# A nanobody against the UPF0235 protein H7Z11_02255

The target was the UPF0235 protein H7Z11_02255 from Leptolyngbyaceae.

Target sequence: MSILSVKVKPNARQQAMLYEDDGSLTVQLKASPVDGKANQELIQLLAEAFDVPKASVRIKTGSASKLKRIEIDR

Starting nanobody, numbered sequentially along the chain: QVQLVESGGRLVQTGGSLRLSCAASGDTSSIVLTGWFRQAPGKEREFVAAISRSGGTTYYADSVAGRFTISRDNAKNTVALQMNSLKPEDTAIYYCAALALPRGSELYPYWGQGTQVTVSS

The predicted pose of the binder on its target:
């Protein structure tokens, strides 16, 4: 089980992943932050990028914020 | 540990093409994302492109979308960046970066030493 910090930028034209010097990840998502749509896209994007099932990716803190703590069961 | 070695940077003319390569060695099993960043003189390092471990998903900065293509050669454990339609604004040191997520750990970035790309008018 691994933990990562993710900063989310919703409403982007394209998905993107880049990381910061402090070990956190900045993720651009196409979805709006409304009704958990950005959270759903985030989970899908991380699952695909890290080659794990979607069920292995959980938002542990920050569900309503742009800064999130993500648990990945690996 | 992971070691990354970039190659392919050189001087090219505006409108030209260039292919960069990044070879990864060491304990690569924990790498989940490999990509490229660049830093022009006096500017912050910026994201360019990334590819998932499986090679099935790619990501690009808006400034390079449609011009650059990232790809993975599974047999050689390398990641390549094909850069087409180069502009003077693409001049920078290009860094290969690999994001590792070891079991029970936090995300850890590995960086190459960089390769210089210069696009002349």
């Amino acid at each position: 089980m691994s933990i990562l910090s993710v900063k989310v930028k919703p409403n982007a034209r394209q998905q993107a992943m880049l990381y910061e010097d402090d070990g956190s990840l900045t993720v651009q998502l196409k979805a709006s932050p409304v009704d958990g749509k950005a959270n759903q896209e985030l989970i899908q994007l991380l699952a695909e990028a890290f080659d794990v099932p979607k069920a292995s990716v959980r938002i542990k803190t920050g569900s309503a914020s742009k800064l999130k703590r993500i648990e990945i069961d690996r | 540990q992971v070691q990354l070695v970039e190659s392919g940077g050189r001087l090219v003319q505006t409108g030209g093409s260039l292919r960069l390569s990044c070879a990864a060695s060491g304990d690569t099993s924990s790498i989940v994302l490999t990509g490229w960043f660049r830093q022009a003189p006096g500017k912050e390092r910026e994201f360019v492109a990334a590819i998932s471990r499986s090679g099935g998903t790619t990501y690009y900065a808006d400034s390079v979308a449609g011009r650059f293509t990232i790809s993975r050669d599974n047999a050689k454990n390398t990641v390549a960046l094909q850069m087409n339609s180069l502009k003077p604004e693409d001049t920078a040191i290009y860094y290969c970066a690999a994001l590792a997520l070891p079991r029970g750990s936090e995300l850890y970035p590995y960086w190459g030493q960089g390769t210089q790309v210069t696009v002349s008018s």

All structures and binding effects here are model predictions, and experiments might show otherwise.

## 1. R53->W, L99->A and P109->A

This variant was predicted to bind worse than the starting design, and the model could not place it reliably. Replacing R53 in CDR2 removed a positive charge near the target's R74. However, L99 and P109 in CDR3 had both rested on the target's Y19, and two small alanines may have left that ring poorly covered.

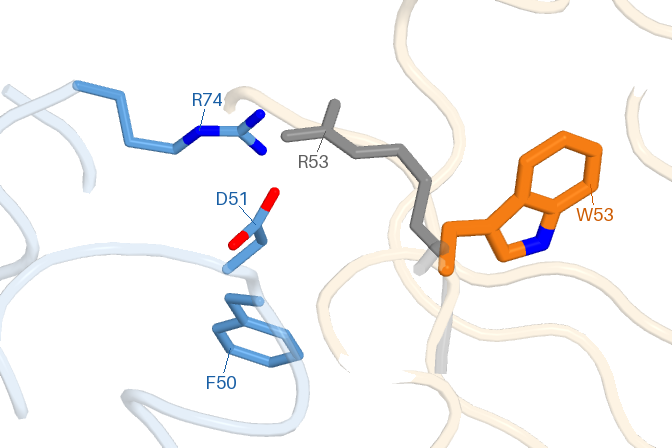
R53->W laid onto the earlier design's pose near target F50, D51 and R74, with the old side chain gray, the new one orange and target residues blue. Dashes in these pictures mark polar contacts in a single prediction; the text follows the consensus of the predictions, so the two can differ.

## 2. S52->F and L99->M

The pair came out behind the starting design in the prediction. S52 in CDR2 had touched the target's A49, and L99 the target's Y19. One substitution added bulk and the other flexibility, but with no dependable pose, neither could be singled out as the cause.

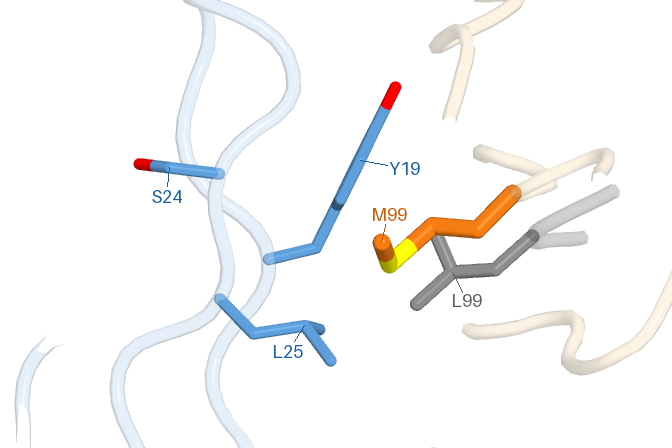
L99->M beside target Y19, S24 and L25.

## 3. L99->V and L101->I

Together these CDR3 substitutions were predicted to diminish binding, and the pose became uncertain. L101 had lain against the target's S2 and F50, with a backbone hydrogen bond to its R74. Valine and isoleucine branch closer to the backbone than leucine, so they may have fitted less well despite being similarly hydrophobic.

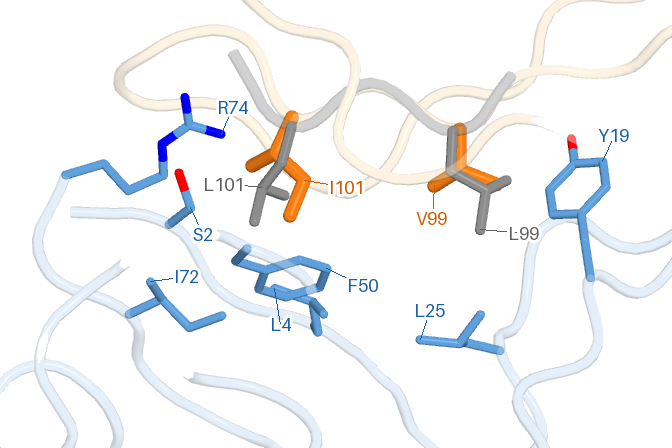
L101->I and L99->V near target S2, L4, Y19, L25 and F50.

## 4. R53->K

Predicted binding was essentially unchanged. The lysine only grazed the target's A49 and no longer showed the arginine's close approach to the target's R74, which suggested that this repulsion had cost little. The starting design remained the running best.

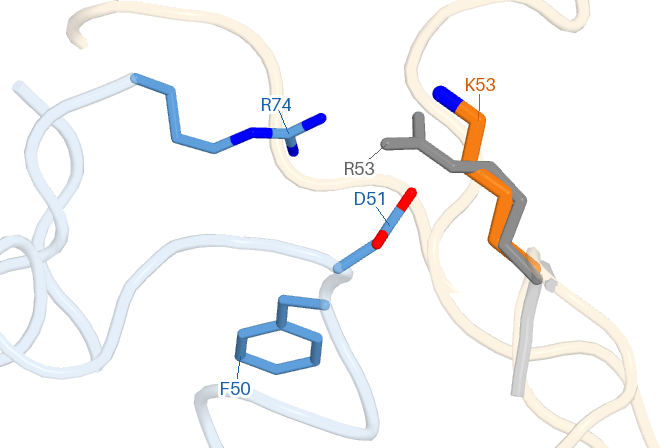
R53->K near target F50, D51 and R74.

## 5. V32->F and Y59->F

This variant was predicted to bind better and became the running best. In CDR1, V32 had touched only the target's F50, whereas phenylalanine also reached L25 and A49. In CDR2, F59 kept the tyrosine's contacts with target A16 and M17 and added Q15 and L45.

Either ring could have helped by burying more nonpolar surface. The binder's L107 also gained the target's Y19, while its F37 and A97 left that residue and its R45 lost a salt bridge to target D21.

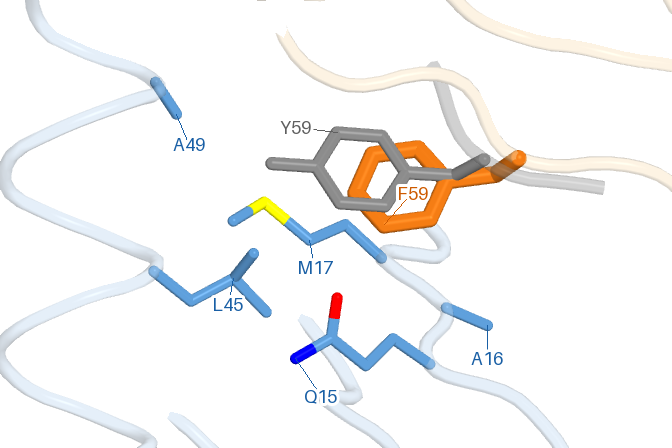
Y59->F among target Q15, A16, M17, L45 and A49.

## 6. F32->W and L101->S

By the model, this variant was far less likely to bind than the running best. Tryptophan kept the target's F50 but traded L25 and A49 for I72 and R74. Serine gave up the leucine's packing against target S2, L4 and F50, along with the backbone hydrogen bond to R74. The whole pose shifted, perhaps because one side chain had grown while another on the same patch had become small and polar.

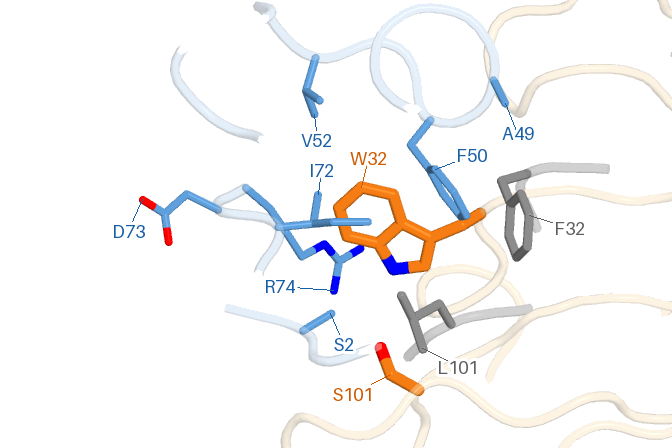
F32->W and L101->S near target S2, F50, I72 and R74.

## 7. S52->F, R103->Q and Y108->S

The three substitutions were predicted to boost binding and were all carried forward. Where serine had met only the target's A49, F52 spread across M17, L45, E48 and A49. In CDR3, R103 had by then been only loosely engaged, whereas the neutral glutamine lay against target R74 and hydrogen-bonded to the backbone of M1 and R74. Position 108 made no steady contact before or after.

The broader packing and new bonds were both plausible contributors. S52->F had also appeared in variant 2, so its companions or the surrounding sequence evidently mattered.

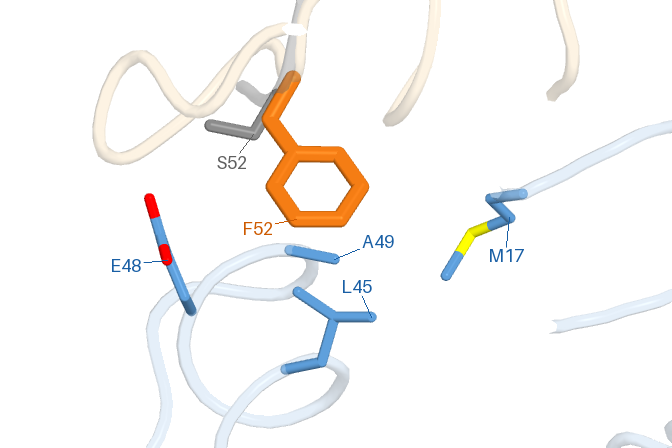
S52->F against target M17, L45, E48 and A49.

## 8. F32->V, S54->H and P102->Q

This combination fell far behind the running best in the prediction, with no reliable placement. It removed the ring that touched the target's F50 and enlarged S54 in CDR2, which had hydrogen-bonded to the backbone of target E48. P102 had made little contact, though proline may have stiffened CDR3. Any of these could have contributed.

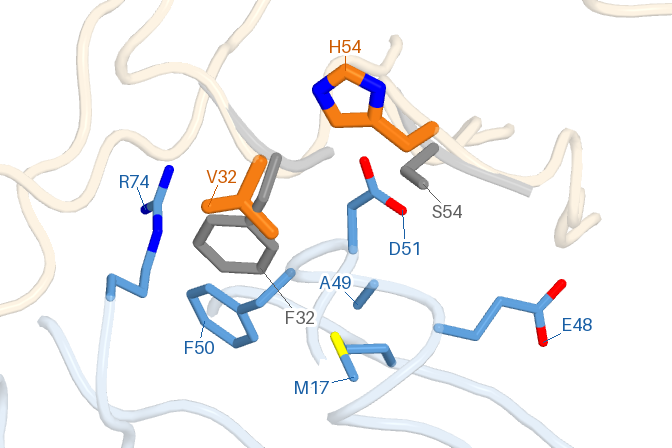
F32->V and S54->H near target E48, A49, F50 and D51.

## 9. F32->I and L107->V

Much weaker binding was predicted, and the model again settled on no clear pose. F32 had met the target's F50, and L107 in CDR3 its L4 and Y19. Both replacements were hydrophobic but smaller, suggesting that at least one of these sites needed reach as well as nonpolar character.

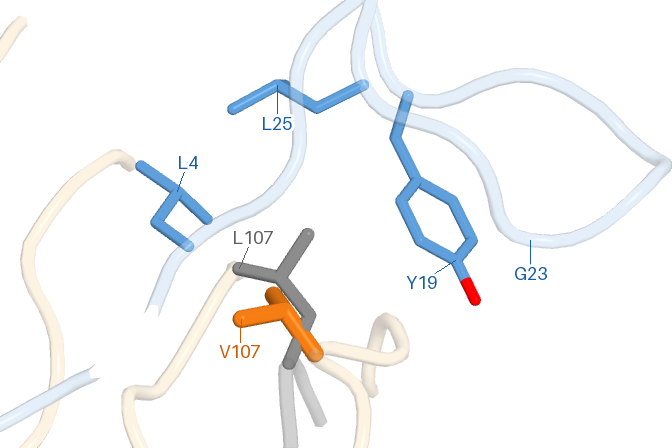
L107->V laid onto the earlier design's pose, near target L4, Y19 and L25.

## 10. T57->H

This single CDR2 substitution was predicted to bind more tightly, and the variant became the running best. Threonine had hydrogen-bonded to the target's E48 through both backbone and side chain. Histidine instead bonded to target Q15 and lay against L45, while the binder's S54 lost its bond to the E48 backbone. A ring offering both polar bonding and packing apparently outweighed the lost bonds.

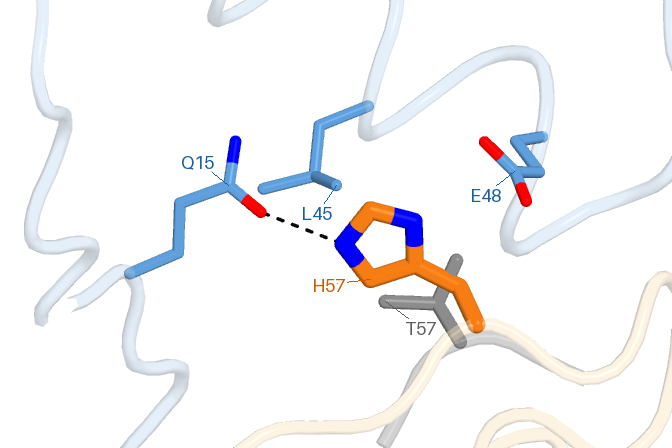
T57->H near target Q15, L45 and E48.

## 11. L107->Q

The substitution was predicted to diminish binding sharply. Leucine had bridged the target's L4, Y19 and L25. Glutamine kept L4 but turned to S5, hydrogen-bonding to its backbone. The pose shifted, and the binder's F52, H57 and Q103 each lost some packing. New contacts elsewhere did not compensate, probably because an amide was a poor replacement for leucine in this hydrophobic patch.

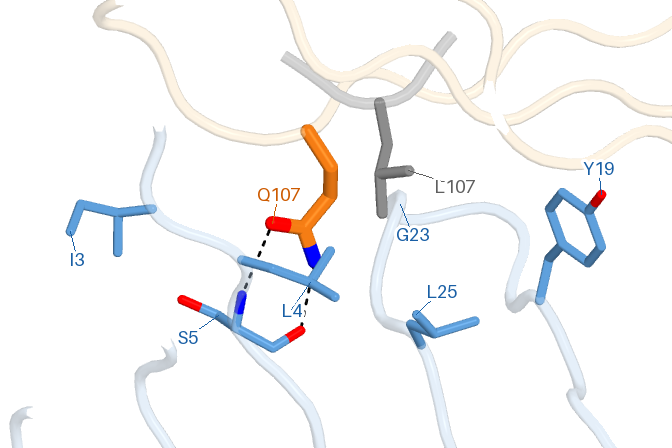
L107->Q near target L4, S5, Y19 and L25.

## 12. L33->R and S54->T

This variant was predicted to bind far worse than the running best. In CDR1, arginine kept the leucine's contact with target M17 and added a hydrogen bond to its backbone. Threonine met target D51, which serine had only brushed. These gains did not explain the outcome, although partly burying a charge beside methionine may have been costly.

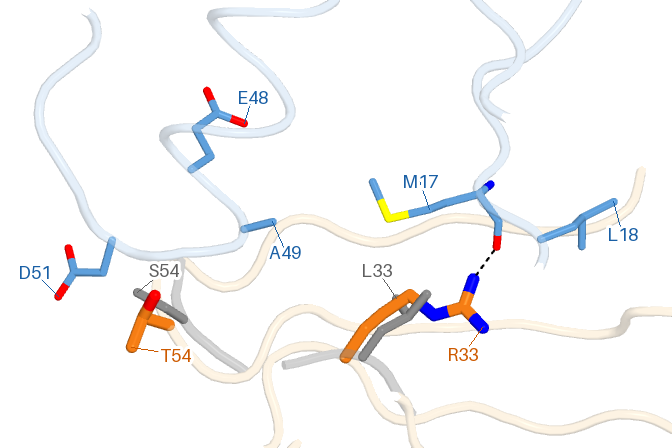
S54->T and L33->R near target M17, E48, A49 and D51.

## 13. L33->F

The model made this variant much less likely to bind. Phenylalanine touched the target's M17 as leucine had, but the binder's framework D62 lost its salt bridge to target R13, and its L107 lost target L25. The larger, rigid ring may have changed how the nanobody sat, disturbing distant contacts.

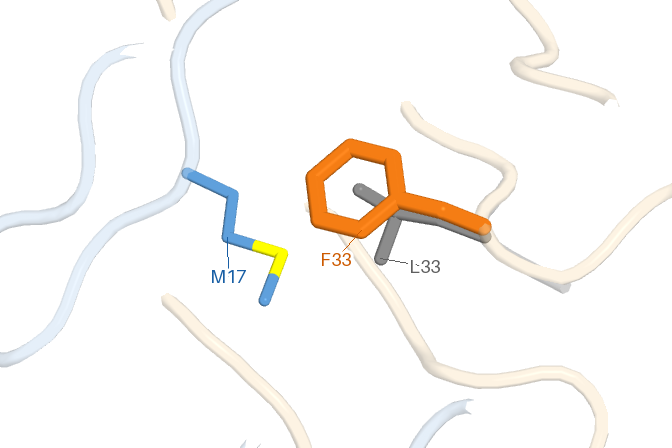
L33->F beside target M17.

## 14. S54->R and L99->I

The pair came out behind the running best in the prediction. Arginine formed a salt bridge with the target's D51, and isoleucine stayed against the target's Y19, so the contacts offered no clear explanation. An exposed salt bridge often yields little in water, and the altered branching at 99 may have carried a cost.

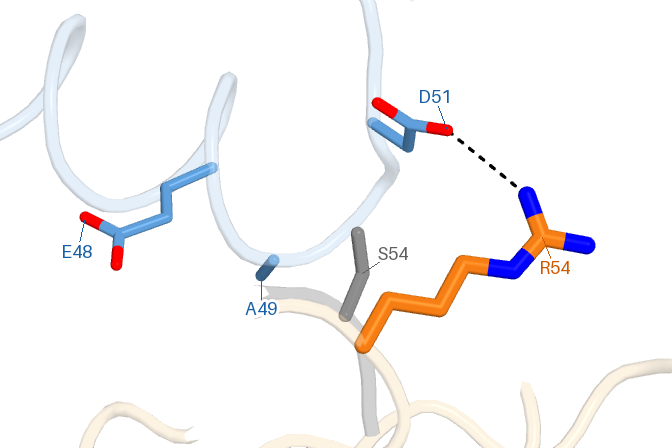
S54->R near target E48, A49 and D51.

## 15. F52->L

With this substitution alone, the nanobody was predicted to bind far more weakly. Leucine kept the target's E48 and A49 but no longer reached M17 or L45. The binder's Q103 also lost its packing against target R74, while its S54 regained a bond to the E48 backbone. The result suggested that phenylalanine's value lay in spanning from the target's helix to M17 on its strand.

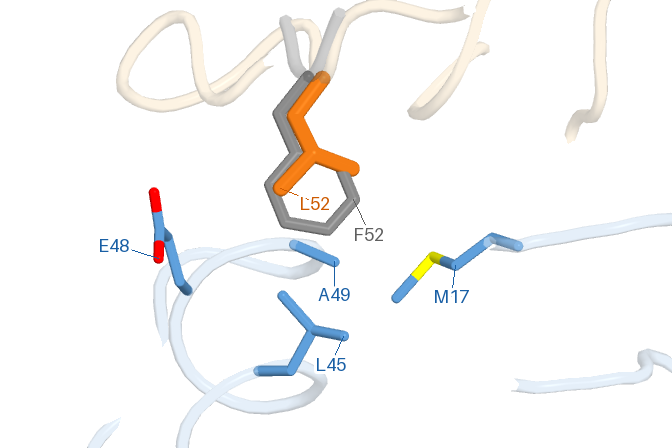
F52->L near target M17, L45, E48 and A49.

## 16. S54->N and P109->Y

Predicted binding was much worse than for the running best. Asparagine hydrogen-bonded to the backbone of target A49. Tyrosine kept the proline's contact with target Y19 and both touched G23 and bonded to its backbone. However, the binder's H57, L101 and L107 lost target L45, L4 and Y19, respectively. The bulky tyrosine may have crowded the existing packing, though it was not tried alone.

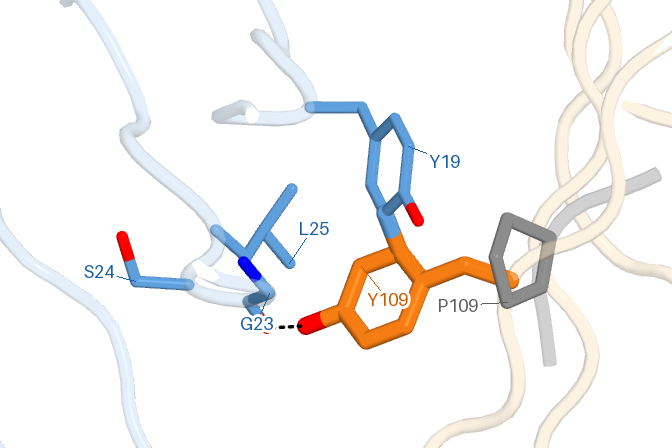
P109->Y near target Y19, G23, S24 and L25.

## 17. F52->W, S54->K and F59->I

These CDR2 substitutions came out far behind in the prediction and left the pose unresolved. F52 had covered the target's M17, L45, E48 and A49, and F59 its Q15, A16 and L45. Enlarging one ring and removing the other may have spoiled their shared fit around L45. The effect of lysine at the loosely engaged position 54 could not be separated.

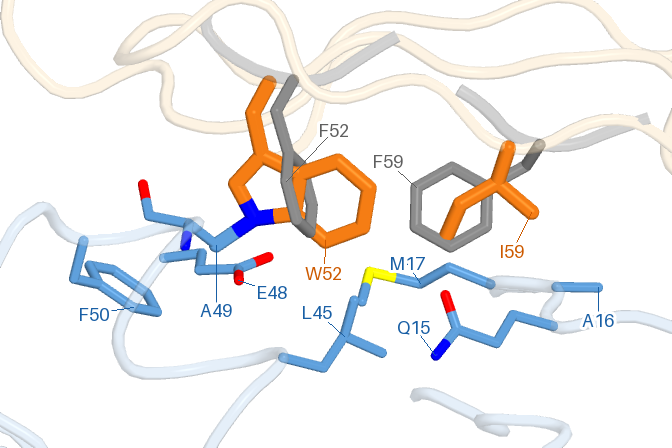
F52->W and F59->I near target Q15, A16, M17, L45 and A49.

## What this target wants from a binder

The best design overall was variant 10, which carried V32->F, S52->F, T57->H, Y59->F, R103->Q and Y108->S. It had a confidently modelled interface and was predicted to bind far better than the starting nanobody.

Final sequence: QVQLVESGGRLVQTGGSLRLSCAASGDTSSIFLTGWFRQAPGKEREFVAAIFRSGGHTFYADSVAGRFTISRDNAKNTVALQMNSLKPEDTAIYYCAALALPQGSELSPYWGQGTQVTVSS

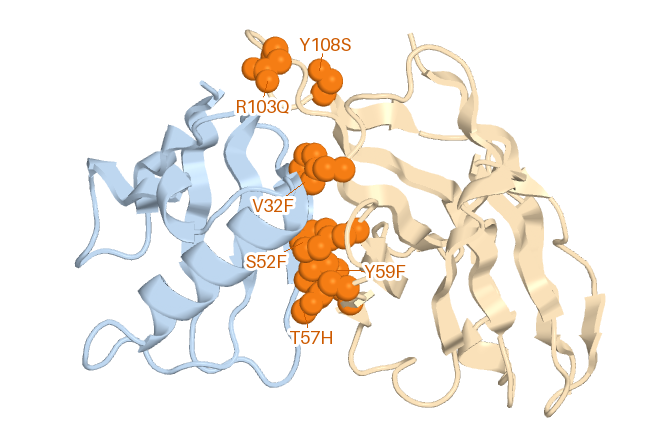
The final complex, with the target pale blue, the binder pale orange and side chains that differ from the start as orange spheres.

The predictions favored closely fitted rings in CDR2: F52 across the target's M17, L45, E48 and A49, with H57 and F59 on its Q15 and L45. They also favored leucine at 33 against target M17 and at 107 against target L4, Y19 and L25. Single substitutions supported the choices at 33, 52, 57 and 107.

The evidence for F32, F59 and Q103, and for keeping L99, L101 and P109, came only from combined substitutions. It pointed to nonpolar side chains from 32 and 101 on the target's F50 and from 99 and 109 on its Y19, with a neutral polar residue at 103 beside its R74. The binder's framework added F37 and F47 against target L18, and D62 bonding to target R13 and Q14.

The predictions argued against shrinking position 52, enlarging 33 or making 107 polar. No variant that replaced S54 came out ahead, though none changed it alone. Above all, they disfavored trading established hydrophobic packing for an extra hydrogen bond.